Designing a minibinder for a Prevotella ribonuclease P protein

The target is the ribonuclease P protein component from an unclassified Prevotella.

Target sequence: MDKPVLTFSKKEHIVSRKTIDKLFSGGNRSMVVFPIRMVYMQAEMDDVPVEVMVSVSKRHFKRAVKRNRVKRQIREAYRKNKALLISEVEKCENKKFALAFIYLADELMTSETIEESIRKLLARLSEKVANSLHNEENR

Starting minibinder: SEEAIDAEVREAARRGEFPESRGSPEVQLRFYRFVYEDFESDPESRNNRLARAFMAYYKRMIAELEAQIAAAQ

This is the structural model for those sequences.
Amino acid sequence: MDKPVLTFSKKEHIVSRKTIDKLFSGGNRSMVVFPIRMVYMQAEMDDVPVEVMVSVSKRHFKRAVKRNRVKRQIREAYRKNKALLISEVEKCENKKFALAFIYLADELMTSETIEESIRKLLARLSEKVANSLHNEENR
Amino acid sequence: SEEAIDAEVREAARRGEFPESRGSPEVQLRFYRFVYEDFESDPESRNNRLARAFMAYYKRMIAELEAQIAAAQ
């Protein structure tokens, strides 16, 4: 089997090295609006402009039921608000993003609180993307 | 004390008041370790390709900061 693998393998590491090098030169890779930390990197993705994961540590909740409840709240908040980011990322033909939302609190929060944080994080990243496009075009 | 610094850094991160890319290399290292440990402590991370990519990135940043701190001593 000689087909290339589009994963974080040794071959993909070489292909994605230019993207990772650009990210490493660019400054902050994380933003926080409590109770959510959003980490992000520009990466080569399949056909989607943004790929997302959600992380809830056993340090915050030992019970999987609570961790899964929070993950559902975060995923729903993202689904409802993702256009804020995707609208700007789609303007960039060669820019795709990987995001992770990390829950920081030791207690459950309302869906309203979580959604407000997600919305603010998406808006802030969208602004960074828009500014990056402007700077590249002015070079 | 280092314990007091750890508590202050943790509390600031909980409030969103302190970006992890600011402060001394030792403070930055503490933030990167918090993020790495959060990924590592979620059982779903082991079977998620994206989680592995983020963990690899943060592991590299931790190693670079550790080397920077060691070189400064």

Every structure and binding outcome here comes from computation, not experiment.

1. What happens when the binder takes F39M in helix 2 and R49Y in helix 4? The candidate is predicted to bind more weakly, and the start remains the incumbent. F39 rested on target M53, S55, A100 and I102, while R49 formed a salt bridge with target E51. No reliable pose emerges; losing the ring, the charge or both could be responsible.

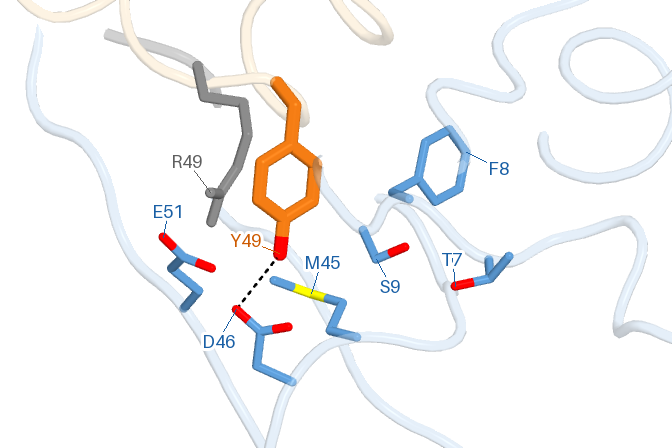
R49Y near target M45 and E51, with the old side chain gray, the new one orange and target residues blue. The close-ups each come from a single predicted structure, whose polar contacts are dashed; the text follows the consensus of the predictions, so the two can differ.

2. How does A53Q in helix 4 fare? It is predicted to bind more tightly and becomes the incumbent. Alanine grazed target F8, glutamine grazes target M41, and binder E20 shifts a hydrogen bond from target S30 to the R29 backbone. These small changes hardly explain the gain.

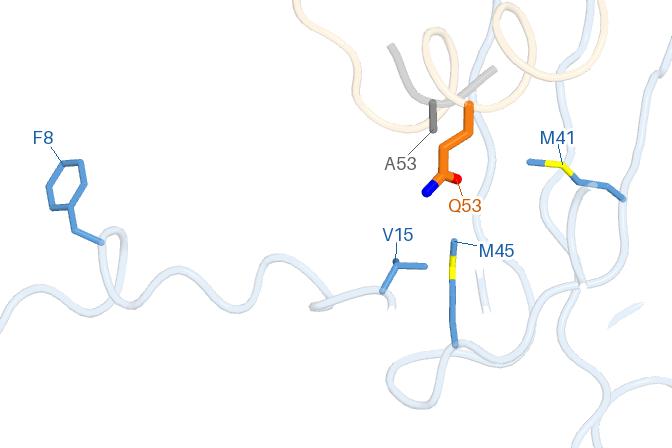
A53Q with target F8, M41 and M45.

3. What about S41G in helix 2 with S45N in helix 3? Tighter binding is predicted, so both carry forward. Glycine gives up contact with target S57 but keeps the backbone hydrogen bond to K58. Unlike the shorter serine, N45 hydrogen-bonds to target S55, as the binder's D38 backbone now does too. That may help, though neither replacement is isolated.

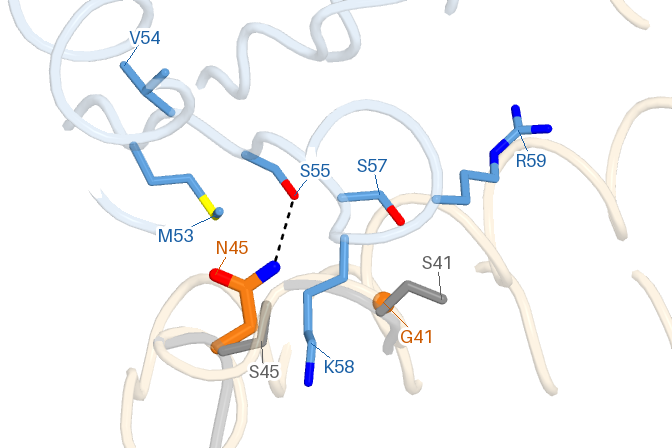
S41G and S45N beside target S55, S57 and K58.

4. How does helix 4 take A51L and F54Q? This candidate is predicted to bind far more weakly, with no dependable pose. A51 touched target M53, and F54 covered the strand residues V39, Y40, M41, A98, L99 and A100. Glutamine probably suits that greasy patch poorly, and leucine may crowd it.

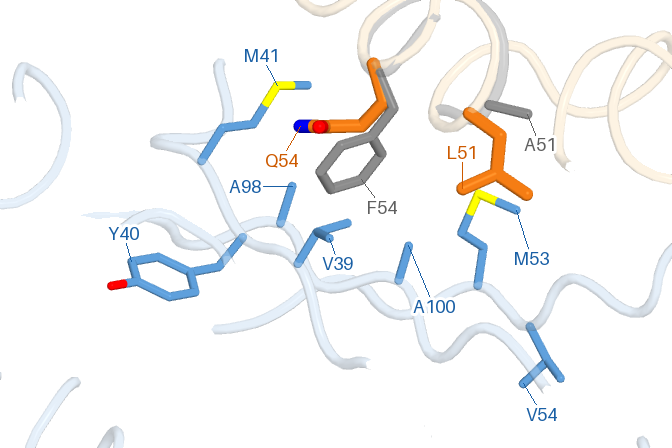
F54Q and A51L overlaid on the earlier pose, near target V39, M41 and M53.

5. Suppose R10G in helix 1, E20R in the following loop and L50N in helix 4 come together? Predicted binding is much weaker, and the pose differs. Glycine removes a like charge near target R59, but R20 trades hydrogen bonds at target R29 and S30 for contact with S25 and G26. Polar N50 abandons leucine's seat on target E51, V52, M53 and A98. Either loss could matter.

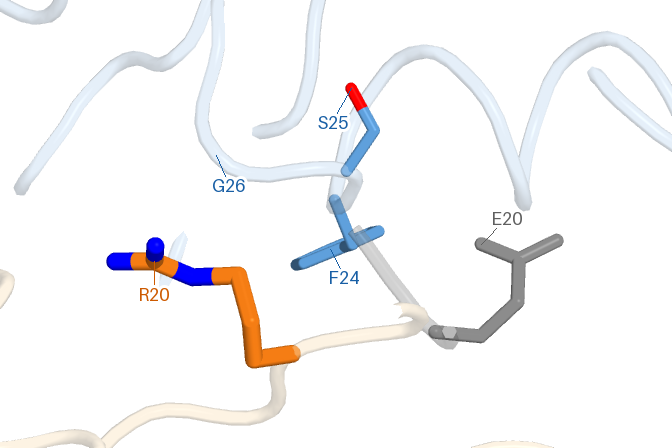
E20R near target S25 and G26, with the old binder overlaid on the new pose.

6. What follows from D42Q, just before helix 3, plus N45E and L50M? The design is predicted to bind far more weakly and finds no trustworthy pose. D42 hydrogen-bonded to the target V56 backbone and paired with K71, a salt bridge that neutral glutamine cannot make. N45's hydrogen bond and L50's fit are also at stake, so the cause is unresolved.

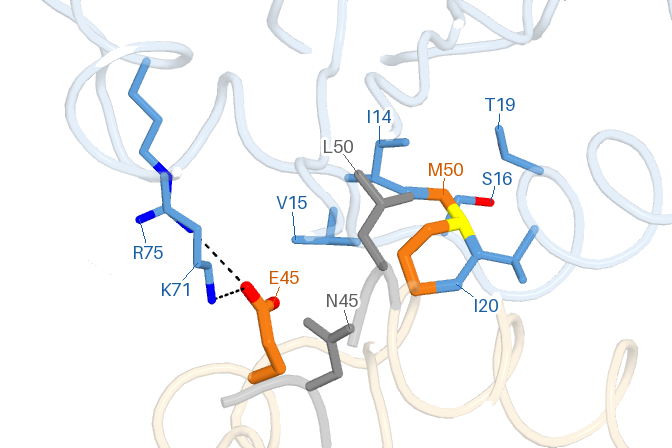
L50M and N45E with target I14, V15, K71 and R75.

7. What do F39H and R49H do? Much weaker binding is predicted. In a shifted pose, H39 retains only target M53 from the phenylalanine's patch, and H49 offers target E51 a hydrogen bond instead of a salt bridge. Binder D38 also loses its hold. Histidine may be too polar for the first site and too seldom charged for the second.

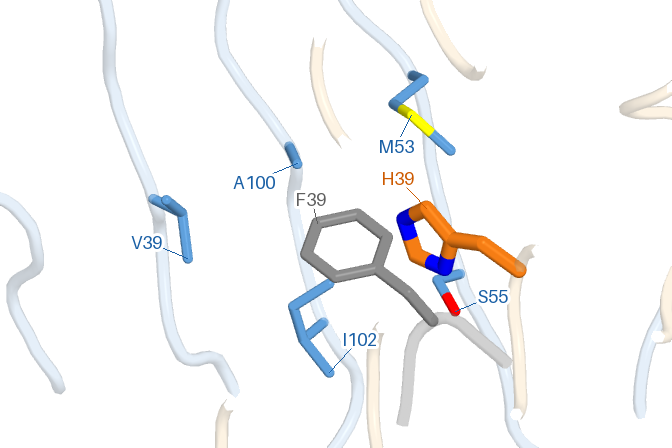
F39H among target V39, M53, A100 and I102.

8. Does M61R in helix 4 matter? The candidate is predicted to bind about as tightly, and the incumbent stays. Neither side chain steadily touches the target, which probably explains the tolerance.

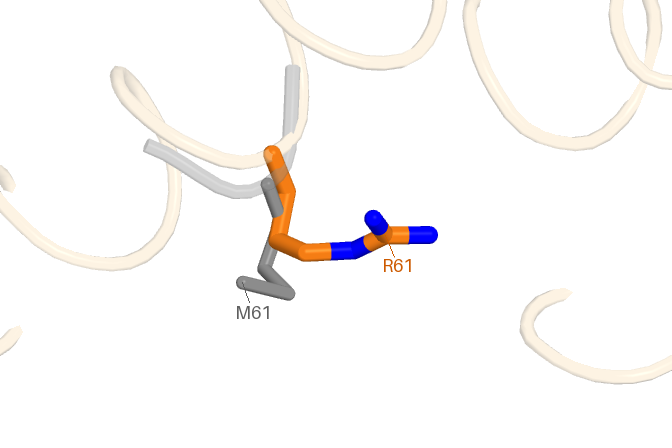
M61R, with no target residue close enough to draw.

9. And the loop replacements E20M and D42S? They are predicted to make binding far weaker. The pose shifts: M20 leaves target R29 and S30 for H60, while S42 leaves V56 and K71 to hydrogen-bond with the V32 backbone and R124. Removing these acids plausibly loosens the binder's placement on a basic surface.

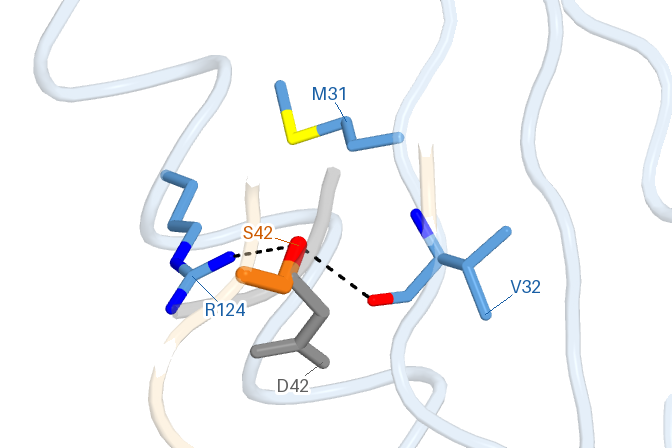
D42S near target V32 and R124, with the old binder overlaid on the new pose.

10. Where do F18T in the first loop and R33K and G41L in helix 2 lead? This candidate is predicted to bind more tightly and takes over as incumbent. T18 settles against target S30, M31 and V32, where phenylalanine had no steady contact. L41 keeps the backbone bond and leans on target R59, which binder F34 and E37 now engage too. Binder Q53 gains a hydrogen bond to target E44. Position 33 stays out of contact, and no single replacement can be credited.

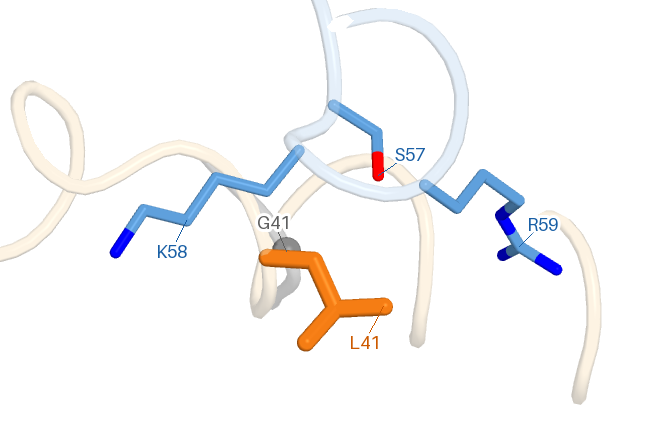
G41L beside target S57, K58 and R59.

11. What does E44D in the binder's helix 3 change? Predicted binding is essentially unchanged, and the incumbent stands. Both acids form a salt bridge with target K71, suggesting that charge counts for more than length here.

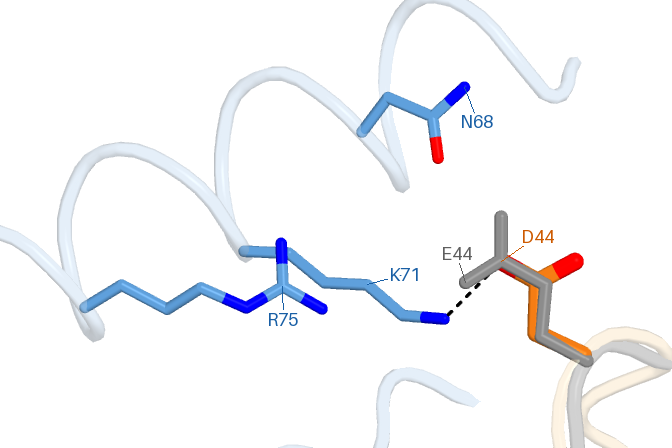
E44D with target N68, K71 and R75.

12. What of F34Q in the binder's helix 2? It is predicted to bind much more weakly. The F34 backbone hydrogen-bonded to target R59, whereas Q34 merely brushes target R37 in a different pose. Glutamine has the same backbone, so that bond does not explain the result; the ring may support the binder's own shape.

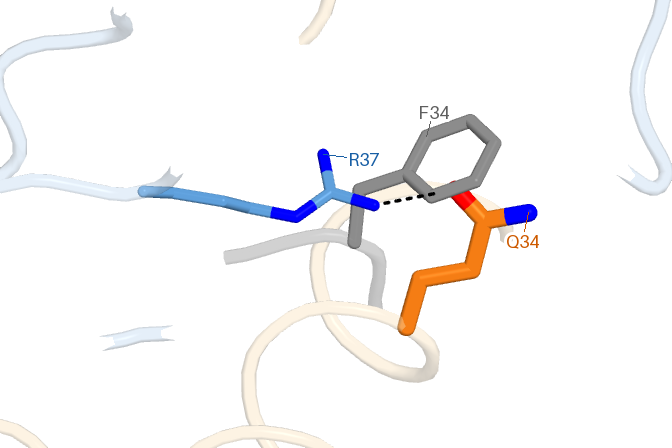
F34Q near target R37, with the old binder overlaid on the new pose.

13. How does L41G combine with M61R? The pair is predicted to bind about as tightly, so L41 and M61 stay. Glycine loses contact with target R59 but preserves the backbone bond to K58, while binder Q53 lets go of target E44. R61 again stays clear of the target, so the leucine appears dispensable.

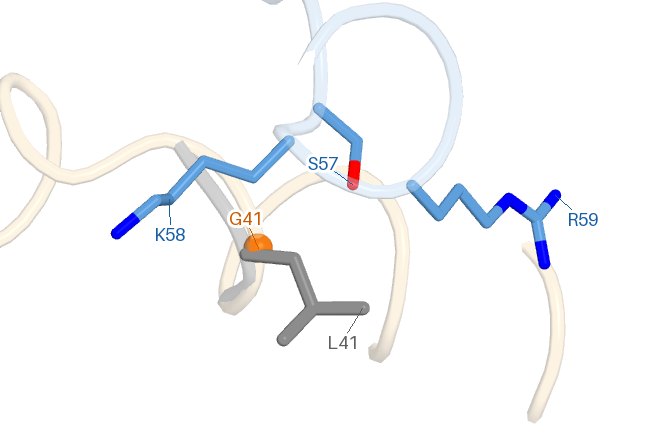
L41G beside target S57, K58 and R59.

14. What if the binder's E44D accompanies F54A? Far weaker binding is predicted, without a credible pose. E44D alone made little difference, which points to F54A. A methyl group cannot cover the target surface around V39, M41 and A100 as the ring did.

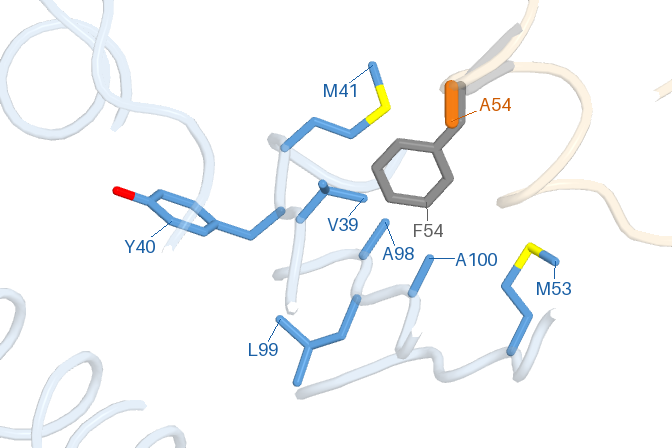
F54A overlaid on the earlier pose, near target V39, M41 and A100.

15. How do R14Y in helix 1 and F39Y perform? The candidate is predicted to bind far more weakly. The pose shifts, Y14 only skims target F34 where arginine lay against it, and Y39 keeps M53 but loses V39, A100 and I102 of the target. A hydroxyl may be unwelcome in that nonpolar patch, though R14Y could contribute.

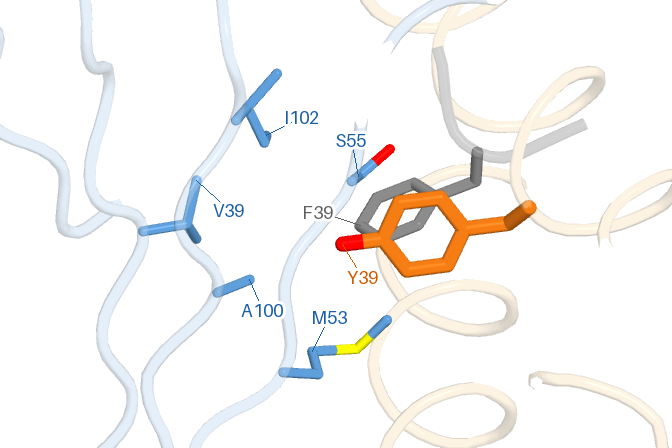
F39Y among target V39, M53, A100 and I102.

16. What comes of E37Q in helix 2 with N45I? Binding is predicted to be much weaker. Neutral Q37 loses the salt bridge to target R59, and I45 touches target M53 and S55 but cannot form asparagine's hydrogen bond. As the pose shifts, binder E20 leaves target N28 and R29. New polar contacts elsewhere apparently do not compensate.

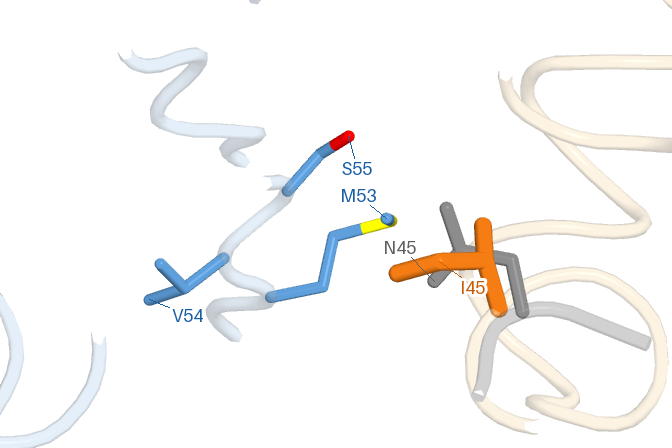
N45I beside target M53, V54 and S55.

17. What about S21D in the first loop, with Y57E and M61R in helix 4? This design is predicted to bind far more weakly, and its pose is uncertain. S21 hydrogen-bonded to target N28, and Y57 lay against target R29. Since M61R was tolerated alone, the new acids are the likelier cause, despite the target's positive charge.

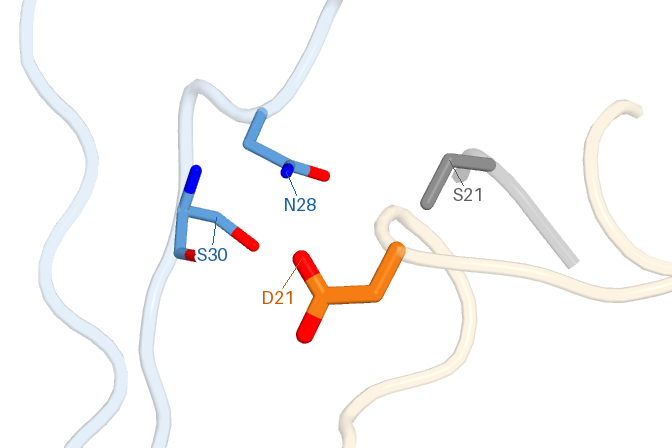
S21D overlaid on the earlier pose, near target N28 and S30.

18. How does the binder respond to F34D with Y58M in helix 4? Much weaker binding is predicted. D34 gains a salt bridge to target R59, but M58 loses tyrosine's light touch on target R29, S30 and V39, and binder E20 loses its bonds to the target backbone. As with F34Q, the missing ring may matter, although Y58M clouds that inference.

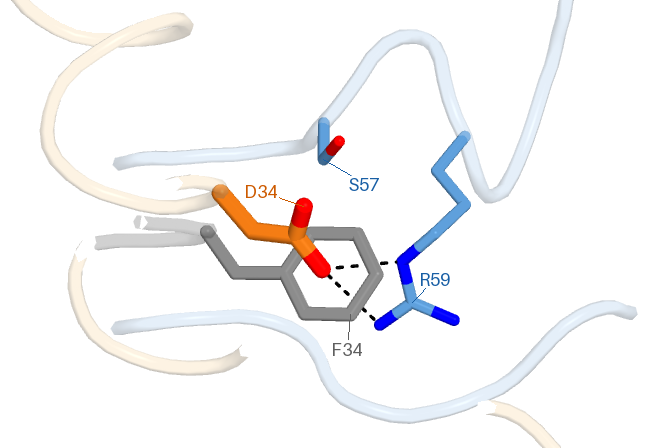
F34D near target S57 and R59, with the old binder overlaid on the new pose.

The best design overall is candidate 10, which differs from the start by F18T, R33K, S41L, S45N and A53Q. It is predicted to bind far more tightly than the start, with a confidently modelled interface.

Final sequence: SEEAIDAEVREAARRGETPESRGSPEVQLRFYKFVYEDFELDPENRNNRLARQFMAYYKRMIAELEAQIAAAQ

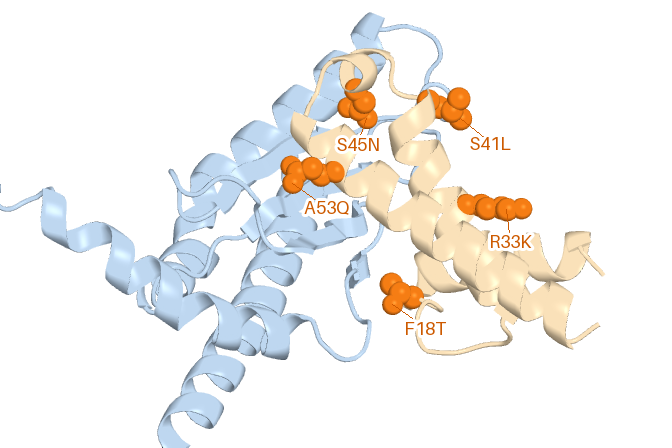
The final complex, with the target pale blue, the binder pale orange and the changed side chains as orange spheres.

What does this target want from a binder? The predictions favor hydrophobic cover for its strands around V39, M41, M53, A98, A100 and I102, supplied by binder F39, L50 and F54. Around that core they favor acids at binder 37 and 38 for target R59, acids at 42 and 44 for K71, arginine at 49 for E51 and asparagine at 45 for S55. Binder T18, E20 and S21 hold the target stretch from N28 to V32. Many of these preferences rest on combined replacements and remain tentative.

Binder positions 41 and 61 appear tolerant, and 44 accepts either acid. The predictions argue against shrinking F54, making the hydrophobic core polar, stripping the acids that anchor the loops, or exchanging the binder's F34 for a polar residue, even one that adds a salt bridge.